Interviewer: Which surface does this binder cover?

Designer: A patch of strand, helix and loop, rich in hydrophobic side chains, on a bacterial glycoside hydrolase family 65 C-terminal domain-containing protein. All structures and binding effects here are computed, with nothing measured.

Interviewer: The target sequence is: MKIRKKTFYGRGDHYNHSGYADLIITGLAGLRPRADNTVEVNPLAPARWDWFCLDNIPYHGKILTIVWDKAGTKFAKGKGLRLFSGSKEIAASASLARITGALV

The starting 91-residue minibinder is: GPEFIDLRIPVPPNKTVNITKDDNGIHAEIVDDDDDDDDDDVIVVPADSELRDLDDDEYLLRLTVVEISYDEETGTLSIKLNRVYVKVLRQ

Predicted starting complex, target first:
């Protein structure tokens, strides 16, 4: 196995055909820490991805889930981009865009 | 409560996923089946990823990869991360 170790993170590698070259858990999901009661998510996932999910994220003493599901058929959590605090949906968008919601 | 942070992401159907484990952690490599060259597009989930919680200035959430699995039928690469709170040394 050959690995280009010094280029794993932050590198804009165009070798991969799946769009995983710049995968960063926080960057992909785009959770942005804030001091106020607003939860902000601005995903950097490629627009061609039909879905992704980042589940069970601790944030300010709550648990967040971020779901992108273009057709709504992958995760049974609704169509589009959705942000949950526990079981409660606090923000949503039809497109992969910046969203904000009140932390509950 | 939840036991792991779960990341689920899609892999195109014509790619091969290689999962390896070494002293630096668990890694996933996605390679093109159409070409046997050595130019690999390697995706590595960081063993020590950190997510700062602003209301918790004394601690960072350190993410440790504990499992990577691939479901070829659904094209789903699943990554389970253990949550470890690490005290921030502030001076």
């Amino acid at each position: 196995m050959k690995i280009r170790k010094k280029t794993f993170y932050g590198r804009g590698d165009h070798y991969n055909h799946s769009g995983y070259a710049d995968l960063i858990i926080t960057g992909l999901a785009g959770l942005r820490p804030r001091a106020d009661n607003t939860v902000e998510v601005n995903p950097l996932a490629p627009a061609r991805w039909d879905w992704f999910c980042l589940d069970n994220i601790p944030y300010h003493g709550k648990i967040l889930t971020i779901v992108w599901d273009k057709a709504g058929t992958k995760f049974a959590k609704g169509k589009g981009l959705r942000l949950f605090s526990g079981s409660k949906e606090i923000a949503a968008s039809a497109s992969l865009a910046r969203i904000t919601g009140a932390l509950v | 409560g939840p036991e792991f942070i779960d990341l689920r992401i899609p892999v195109p159907p014509n790619k091969t996923v290689n999962i390896t484990k070494d002293d630096n952690g668990i890694h996933a490599e996605i390679v093109d089946d159409d070409d046997d060259d050595d130019d690999d597009d390697v995706i590595v989930v960081p063993a020590d990823s950190e997510l700062r919680d602003l209301d918790d200035d004394e601690y960072l959430l350190r993410l440790t990869v504990v499992e990577i699995s691939y479901d070829e039928e659904t094209g789903t690469l699943s990554i389970k991360l253990n949550r470890v709170y690490v005290k921030v040394l502030r001076q």

How do they meet?

Designer: The binder's first strand pairs with a target strand, D6 and R8 making backbone hydrogen bonds to target D55 and C53. Binder I5 and L7 rest against target L54, while binder I9 and P10 meet target W49. Each round alters the best design so far, the parent.

Interviewer: Is the V11I, P12S, D40I and V42W variant worth synthesizing for tighter binding?

Designer: No, it is predicted to bind far worse, with no reliable placement on the target. These binder loop positions offer only a faint contact, from P12 to target R48, so the contacts don't explain the loss. The parent stays.

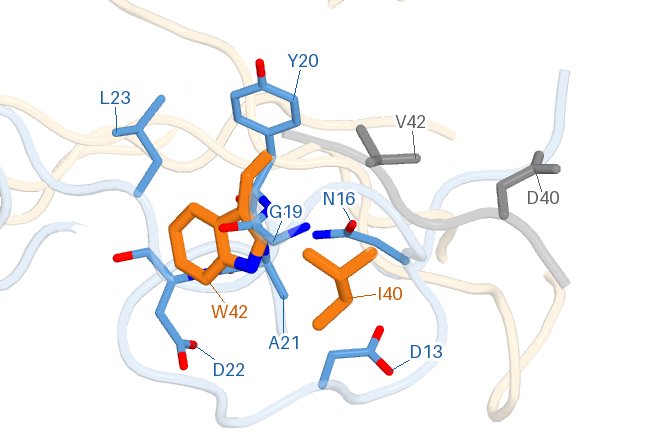
V42W and D40I overlaid on the earlier pose near target Y20 and D22, with old side chains gray, new ones orange and target residues blue. Each close-up shows one of several predicted models, with close polar atoms joined by dashes; the description keeps to bonds found in a majority of the models.

Interviewer: Is the variant with I5V, I9N, L51F and G75Q worse than the parent?

Designer: Yes, far worse in the prediction, and it is dropped without a dependable pose. Binder I5 normally meets target L54 and P58, and I9 meets target W49. Shortening one and making the other polar may weaken the first strand's hydrophobic face, though neither replacement is isolated.

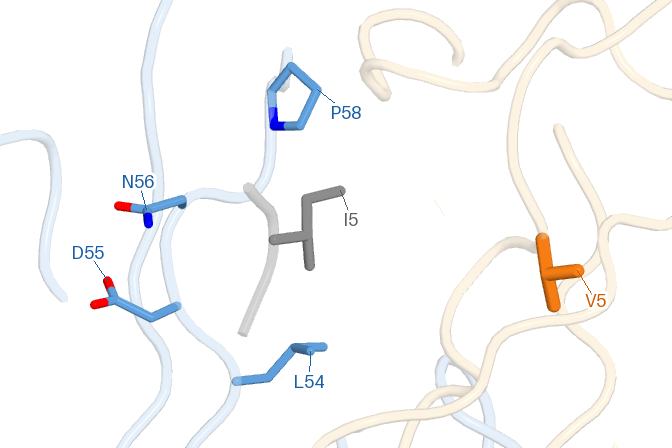
I5V laid onto the earlier pose, beside target L54 and P58.

Interviewer: How does binding shift, if at all, with P10T, I43D and T76S?

Designer: Predicted binding falls sharply, leaving the pose uncertain and the parent in place. Binder P10 lies against target W49 and W51, while T76 touches target W51 and hydrogen-bonds to target K74. Disturbing that tryptophan cover could be costly, as could the new charge in the binder's fourth strand.

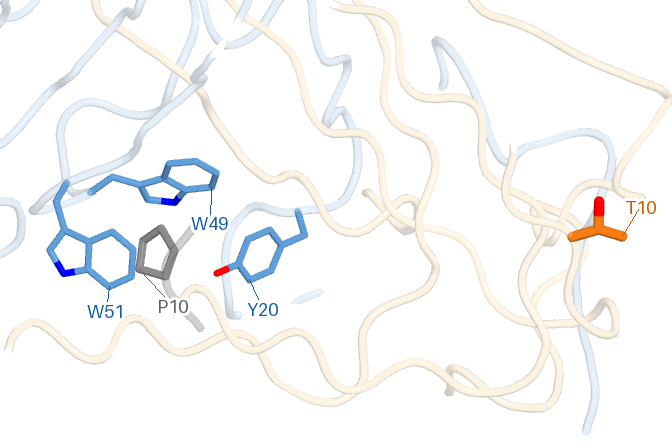
P10T superimposed on the earlier pose, with target W49 and W51.

Interviewer: Do I5Y, D6M and I30S leave binding intact?

Designer: No, modelled binding is badly impaired, with no clear docking, so they are discarded. Tyrosine may crowd the space binder I5 fills by target L54 and P58. Binder D6 pairs with target D55 through its backbone, which methionine could in principle preserve. I30 has no steady target contact but might support the binder's fold.

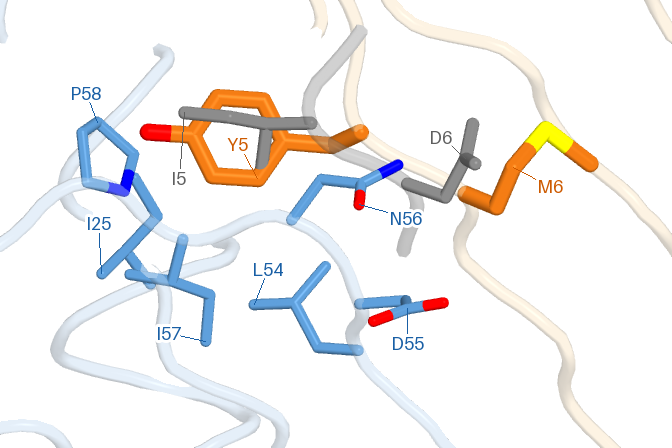
I5Y and D6M with target L54, D55 and P58.

Interviewer: What would you expect I9H and D39A to do to binding strength?

Designer: I expect them to weaken it greatly, so the parent stands. No trustworthy pose emerges. Histidine is more polar than the isoleucine touching target W49, and alanine cannot keep the salt bridge from binder loop residue D39 to target R4. Either could contribute.

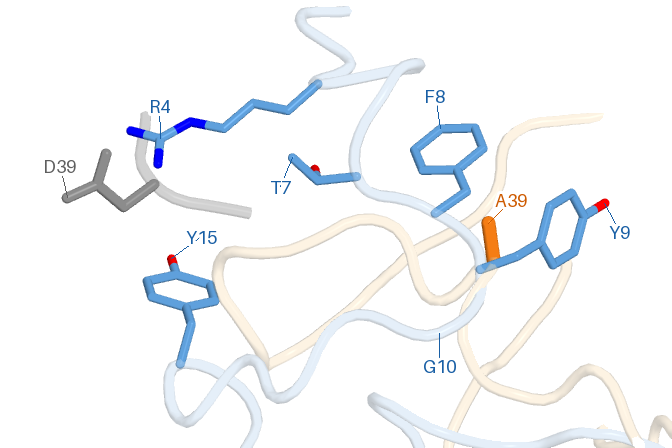
D39A placed on the earlier pose, near target R4 and Y9.

Interviewer: Is binding preserved, improved or reduced following L7Y, R8H, L63I and Y85W?

Designer: Greatly reduced in the prediction, with no settled pose, and none is kept. Binder L7 contacts target L54, while R8 lies against target C53 and F75 and forms a salt bridge with target D55. Tyrosine may be too bulky, and histidine probably loses that bridge. The other two positions only graze the target in the parent.

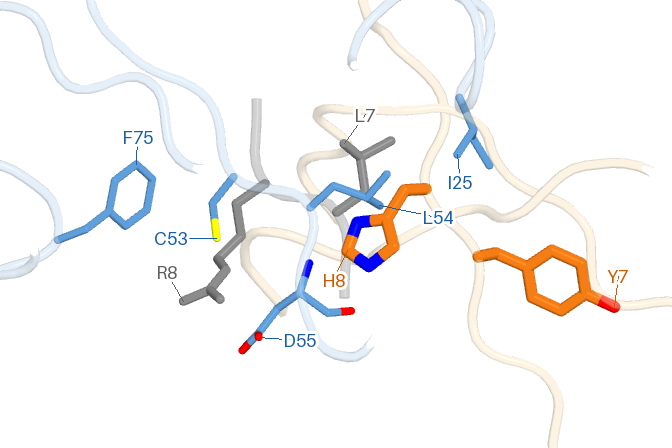
L7Y and R8H overlaid on the earlier pose, with target L54, D55 and F75.

Interviewer: Is the I9P and D53G variant worth making for tighter binding?

Designer: No, it is predicted to bind far worse and cannot be placed reliably, so it is dropped. Binder D53 has no steady target contact, but I9 meets target W49. Proline removes a backbone hydrogen-bond donor and may distort the pairing strand.

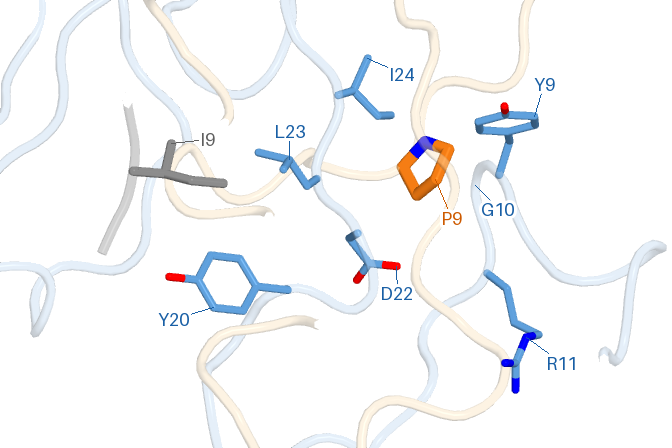
I9P laid onto the earlier pose, with target Y20, L23 and I24.

Interviewer: Does the L7W, D40Q and Y85S variant bind worse than the parent?

Designer: Yes, computed binding is far worse, with an unresolved pose, and the parent remains. As with tyrosine, a large ring may not fit where binder L7 meets target L54. Binder Y85's light touch on target P58 is also at stake, so the cause is uncertain.

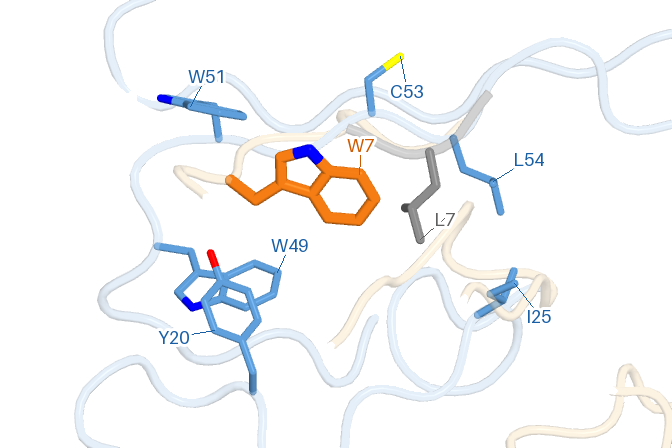
L7W superimposed on the earlier pose, near target I25 and L54.

Interviewer: Which way, if any, does binding move with I5M, D55V and T74E?

Designer: Upward, by prediction, and this becomes the parent. Binder M5 keeps target L54 and P58 and adds target I25 and I57, perhaps because methionine is long and flexible. Binder E74 turns a faint loop contact into a salt bridge with target K74, while V55 only brushes target H60, where aspartate packed. The pose shifts, bringing binder L54 onto target I25 and breaking the bridge to target R4. No single replacement can take the credit.

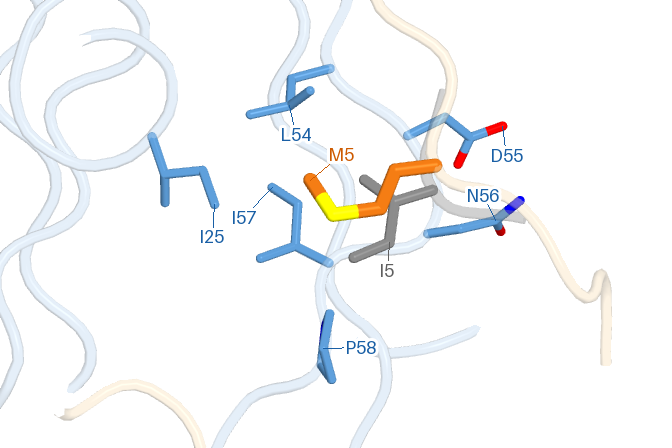
I5M among target I25, L54, I57 and P58.

Interviewer: Does binding survive D6N, P12L, S49Q and R83I?

Designer: Yes, it is predicted to improve, and all four carry forward. Binder N6 keeps its backbone pairing with target D55 and adds hydrogen bonding and packing there; a neutral amide plausibly suits that acidic neighbour better. Binder L12 gains contact with target R48, and I83 stays on target P58 but loses arginine's hydrogen bond to target N56. In the shifted pose, binder position 49 gives up target Y20 and A21, and P2 gains target P58 as M5 loses it.

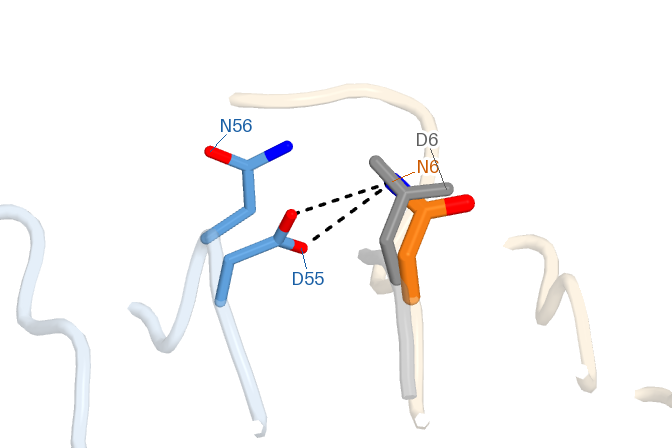
D6N beside target D55 and N56.

Interviewer: What effect, if any, do you expect from F4L and E50F?

Designer: Weaker predicted binding, so neither is kept. Binder L4 retains the backbone hydrogen bond to target N56, and F50 merely skims target H17. The pose moves, however, and binder P2 loses target N56, P58 and I63, which may account for the decline.

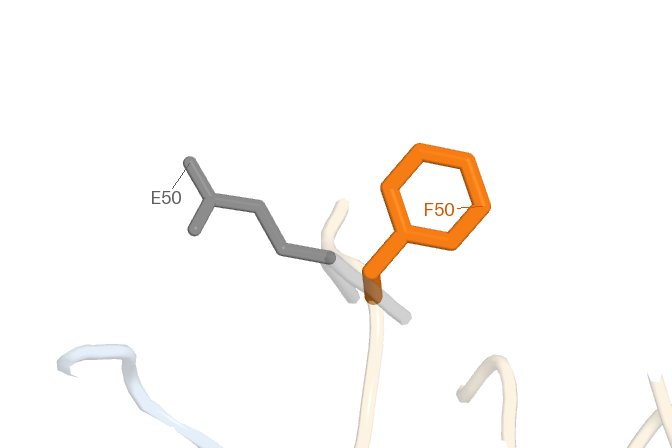
E50F with the old binder laid onto the new pose and no target residue near enough to draw.

Interviewer: Do P10I, Q49T, R52E and T76R preserve, improve or reduce binding?

Designer: They greatly reduce modelled binding, leaving no credible pose, and the parent holds. Binder Q49 and R52 only graze target D22, but P10 and T76 both cover target W51. Changing that pair again accompanies a large loss, and arginine at 76 might also repel target K74.

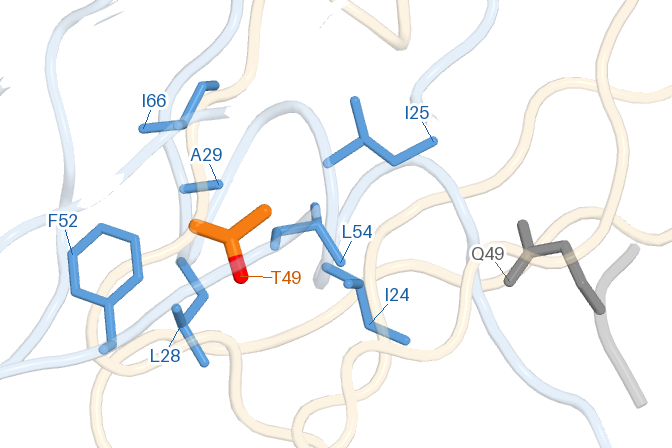
Q49T overlaid on the earlier pose, with target I24, I25 and L28.

Interviewer: Would L12I, N24T and D38W be worth synthesizing for a tighter hold?

Designer: No, expected binding is worse, so they are set aside. Binder I12 loses leucine's contact with target R48, possibly because it branches nearer the backbone, and the other two loop replacements offer little contact. The shifted pose gains a salt bridge from binder D40 to target R48 and some packing, but separates binder P2 from target P58.

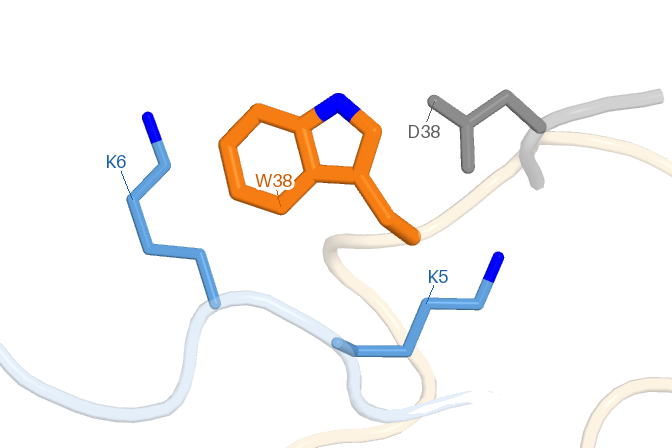
D38W near target K5 and K6, with the old binder laid onto the new pose.

Interviewer: Is the L7Y, N24L and D56E variant a poorer binder than the parent?

Designer: Yes, far poorer by prediction, with no convincing placement, and it is discarded. Of these binder positions, only L7 has a firm contact, with target L54. Every aromatic tried there accompanies a large loss, suggesting limited room, although other replacements always come along.

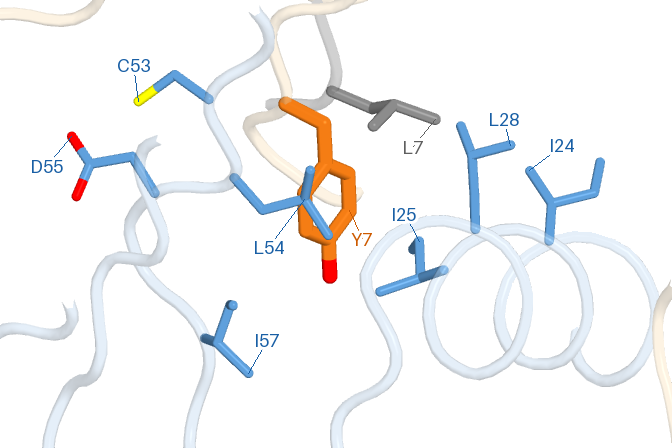
L7Y with target I24, I25 and L54.

Interviewer: How does binding shift, if at all, with D37E and L51V?

Designer: It shifts upward in the prediction, giving a new parent. Binder V51, in the fifth strand, rests against target D22 where leucine had no steady contact; position 37 still has none. As the pose adjusts, binder Q49 reaches target I24, and the backbones of binder L54 and V55 hydrogen-bond to target H60. The smaller valine may let this stretch settle closer, though its effect isn't isolated.

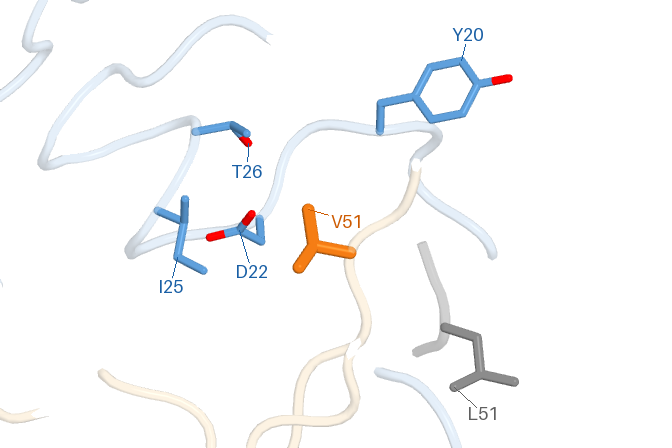
L51V near target D22 and I25, with the old binder laid onto the new pose.

Interviewer: Do R8M, L54K, E74F and Y85Q leave binding intact?

Designer: No, they impair predicted binding and are dropped. Binder M8 keeps arginine's contacts with target C53 and F75. But K54 loses leucine's packing against target I25, L31, P33 and Y59 and its bonds to target H60; a charge probably suits that hydrophobic patch poorly. Binder F74 forfeits the salt bridge to target K74, and Q85 leaves target P58.

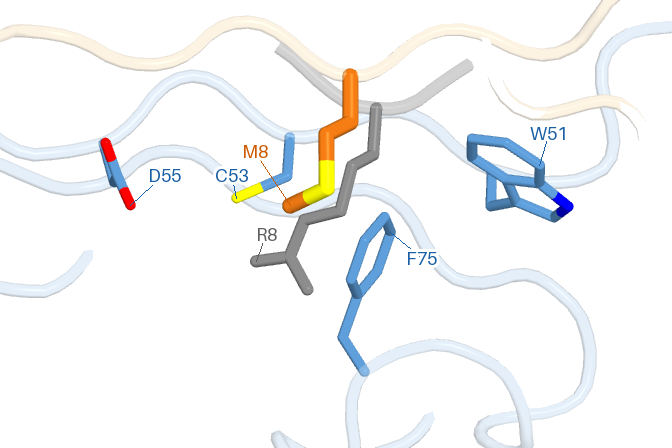
R8M beside target C53, D55 and F75.

Interviewer: What should I expect from I9V, D40E and R52P?

Designer: A predicted weakening, so the parent stays. Binder V9 still meets target W49, E40 brushes target K6, and P52 sits more firmly on target P33. The cost may lie in the altered pose, where binder L12, Q49 and D53 lose target W49, I24 and P33, respectively.

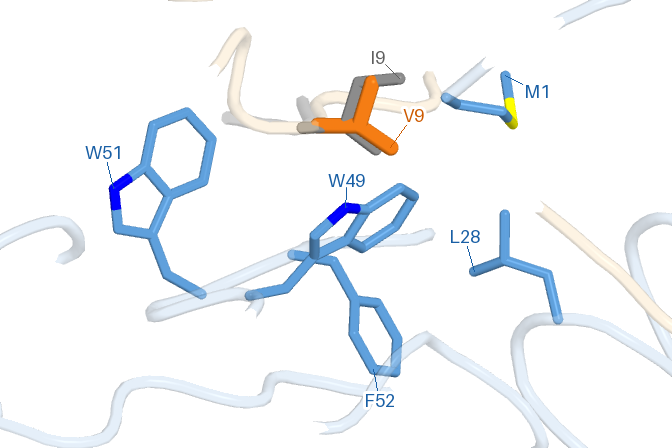
I9V with target W49, W51 and F52.

Interviewer: Which design comes out best overall?

Designer: The one carrying I5M, D6N, P12L, D37E, S49Q, L51V, D55V, T74E and R83I. It is predicted to bind far better than the start, with a confidently modelled interface. Its sequence is: GPEFMNLRIPVLPNKTVNITKDDNGIHAEIVDDDDDEDDDDVIVVPADQEVRDLVDDEYLLRLTVVEISYDEEEGTLSIKLNIVYVKVLRQ

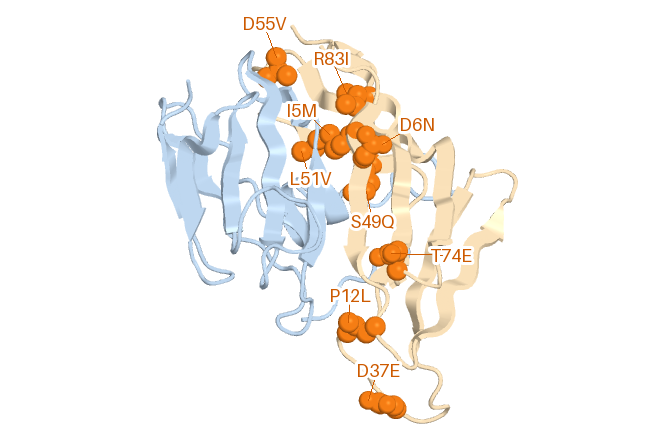
The whole final complex, with the target pale blue, the binder pale orange and side chains that differ from the start as orange spheres.

Interviewer: What does this target want from a binder?

Designer: The predictions favor a first strand paired with target C53 and D55, with a neutral amide at binder position 6. Around it they favor nonaromatic hydrophobic side chains: binder M5 and L7 against target L54, and I9, P10 and L12 against target W49. Binder T76 covers target W51, and an acid at 74 complements target K74. Elsewhere, they favor compact V51 by target D22, leucine at binder 54 in the patch around target I25 and Y59, and binder P2, L61, I83 and Y85 around target P58.

Because the replacements come in groups, individual preferences remain inferences. With that limit, the predictions argue against aromatics at binder position 7, polar residues or proline at 9, a positive charge at 54, and replacing P10 and T76 together.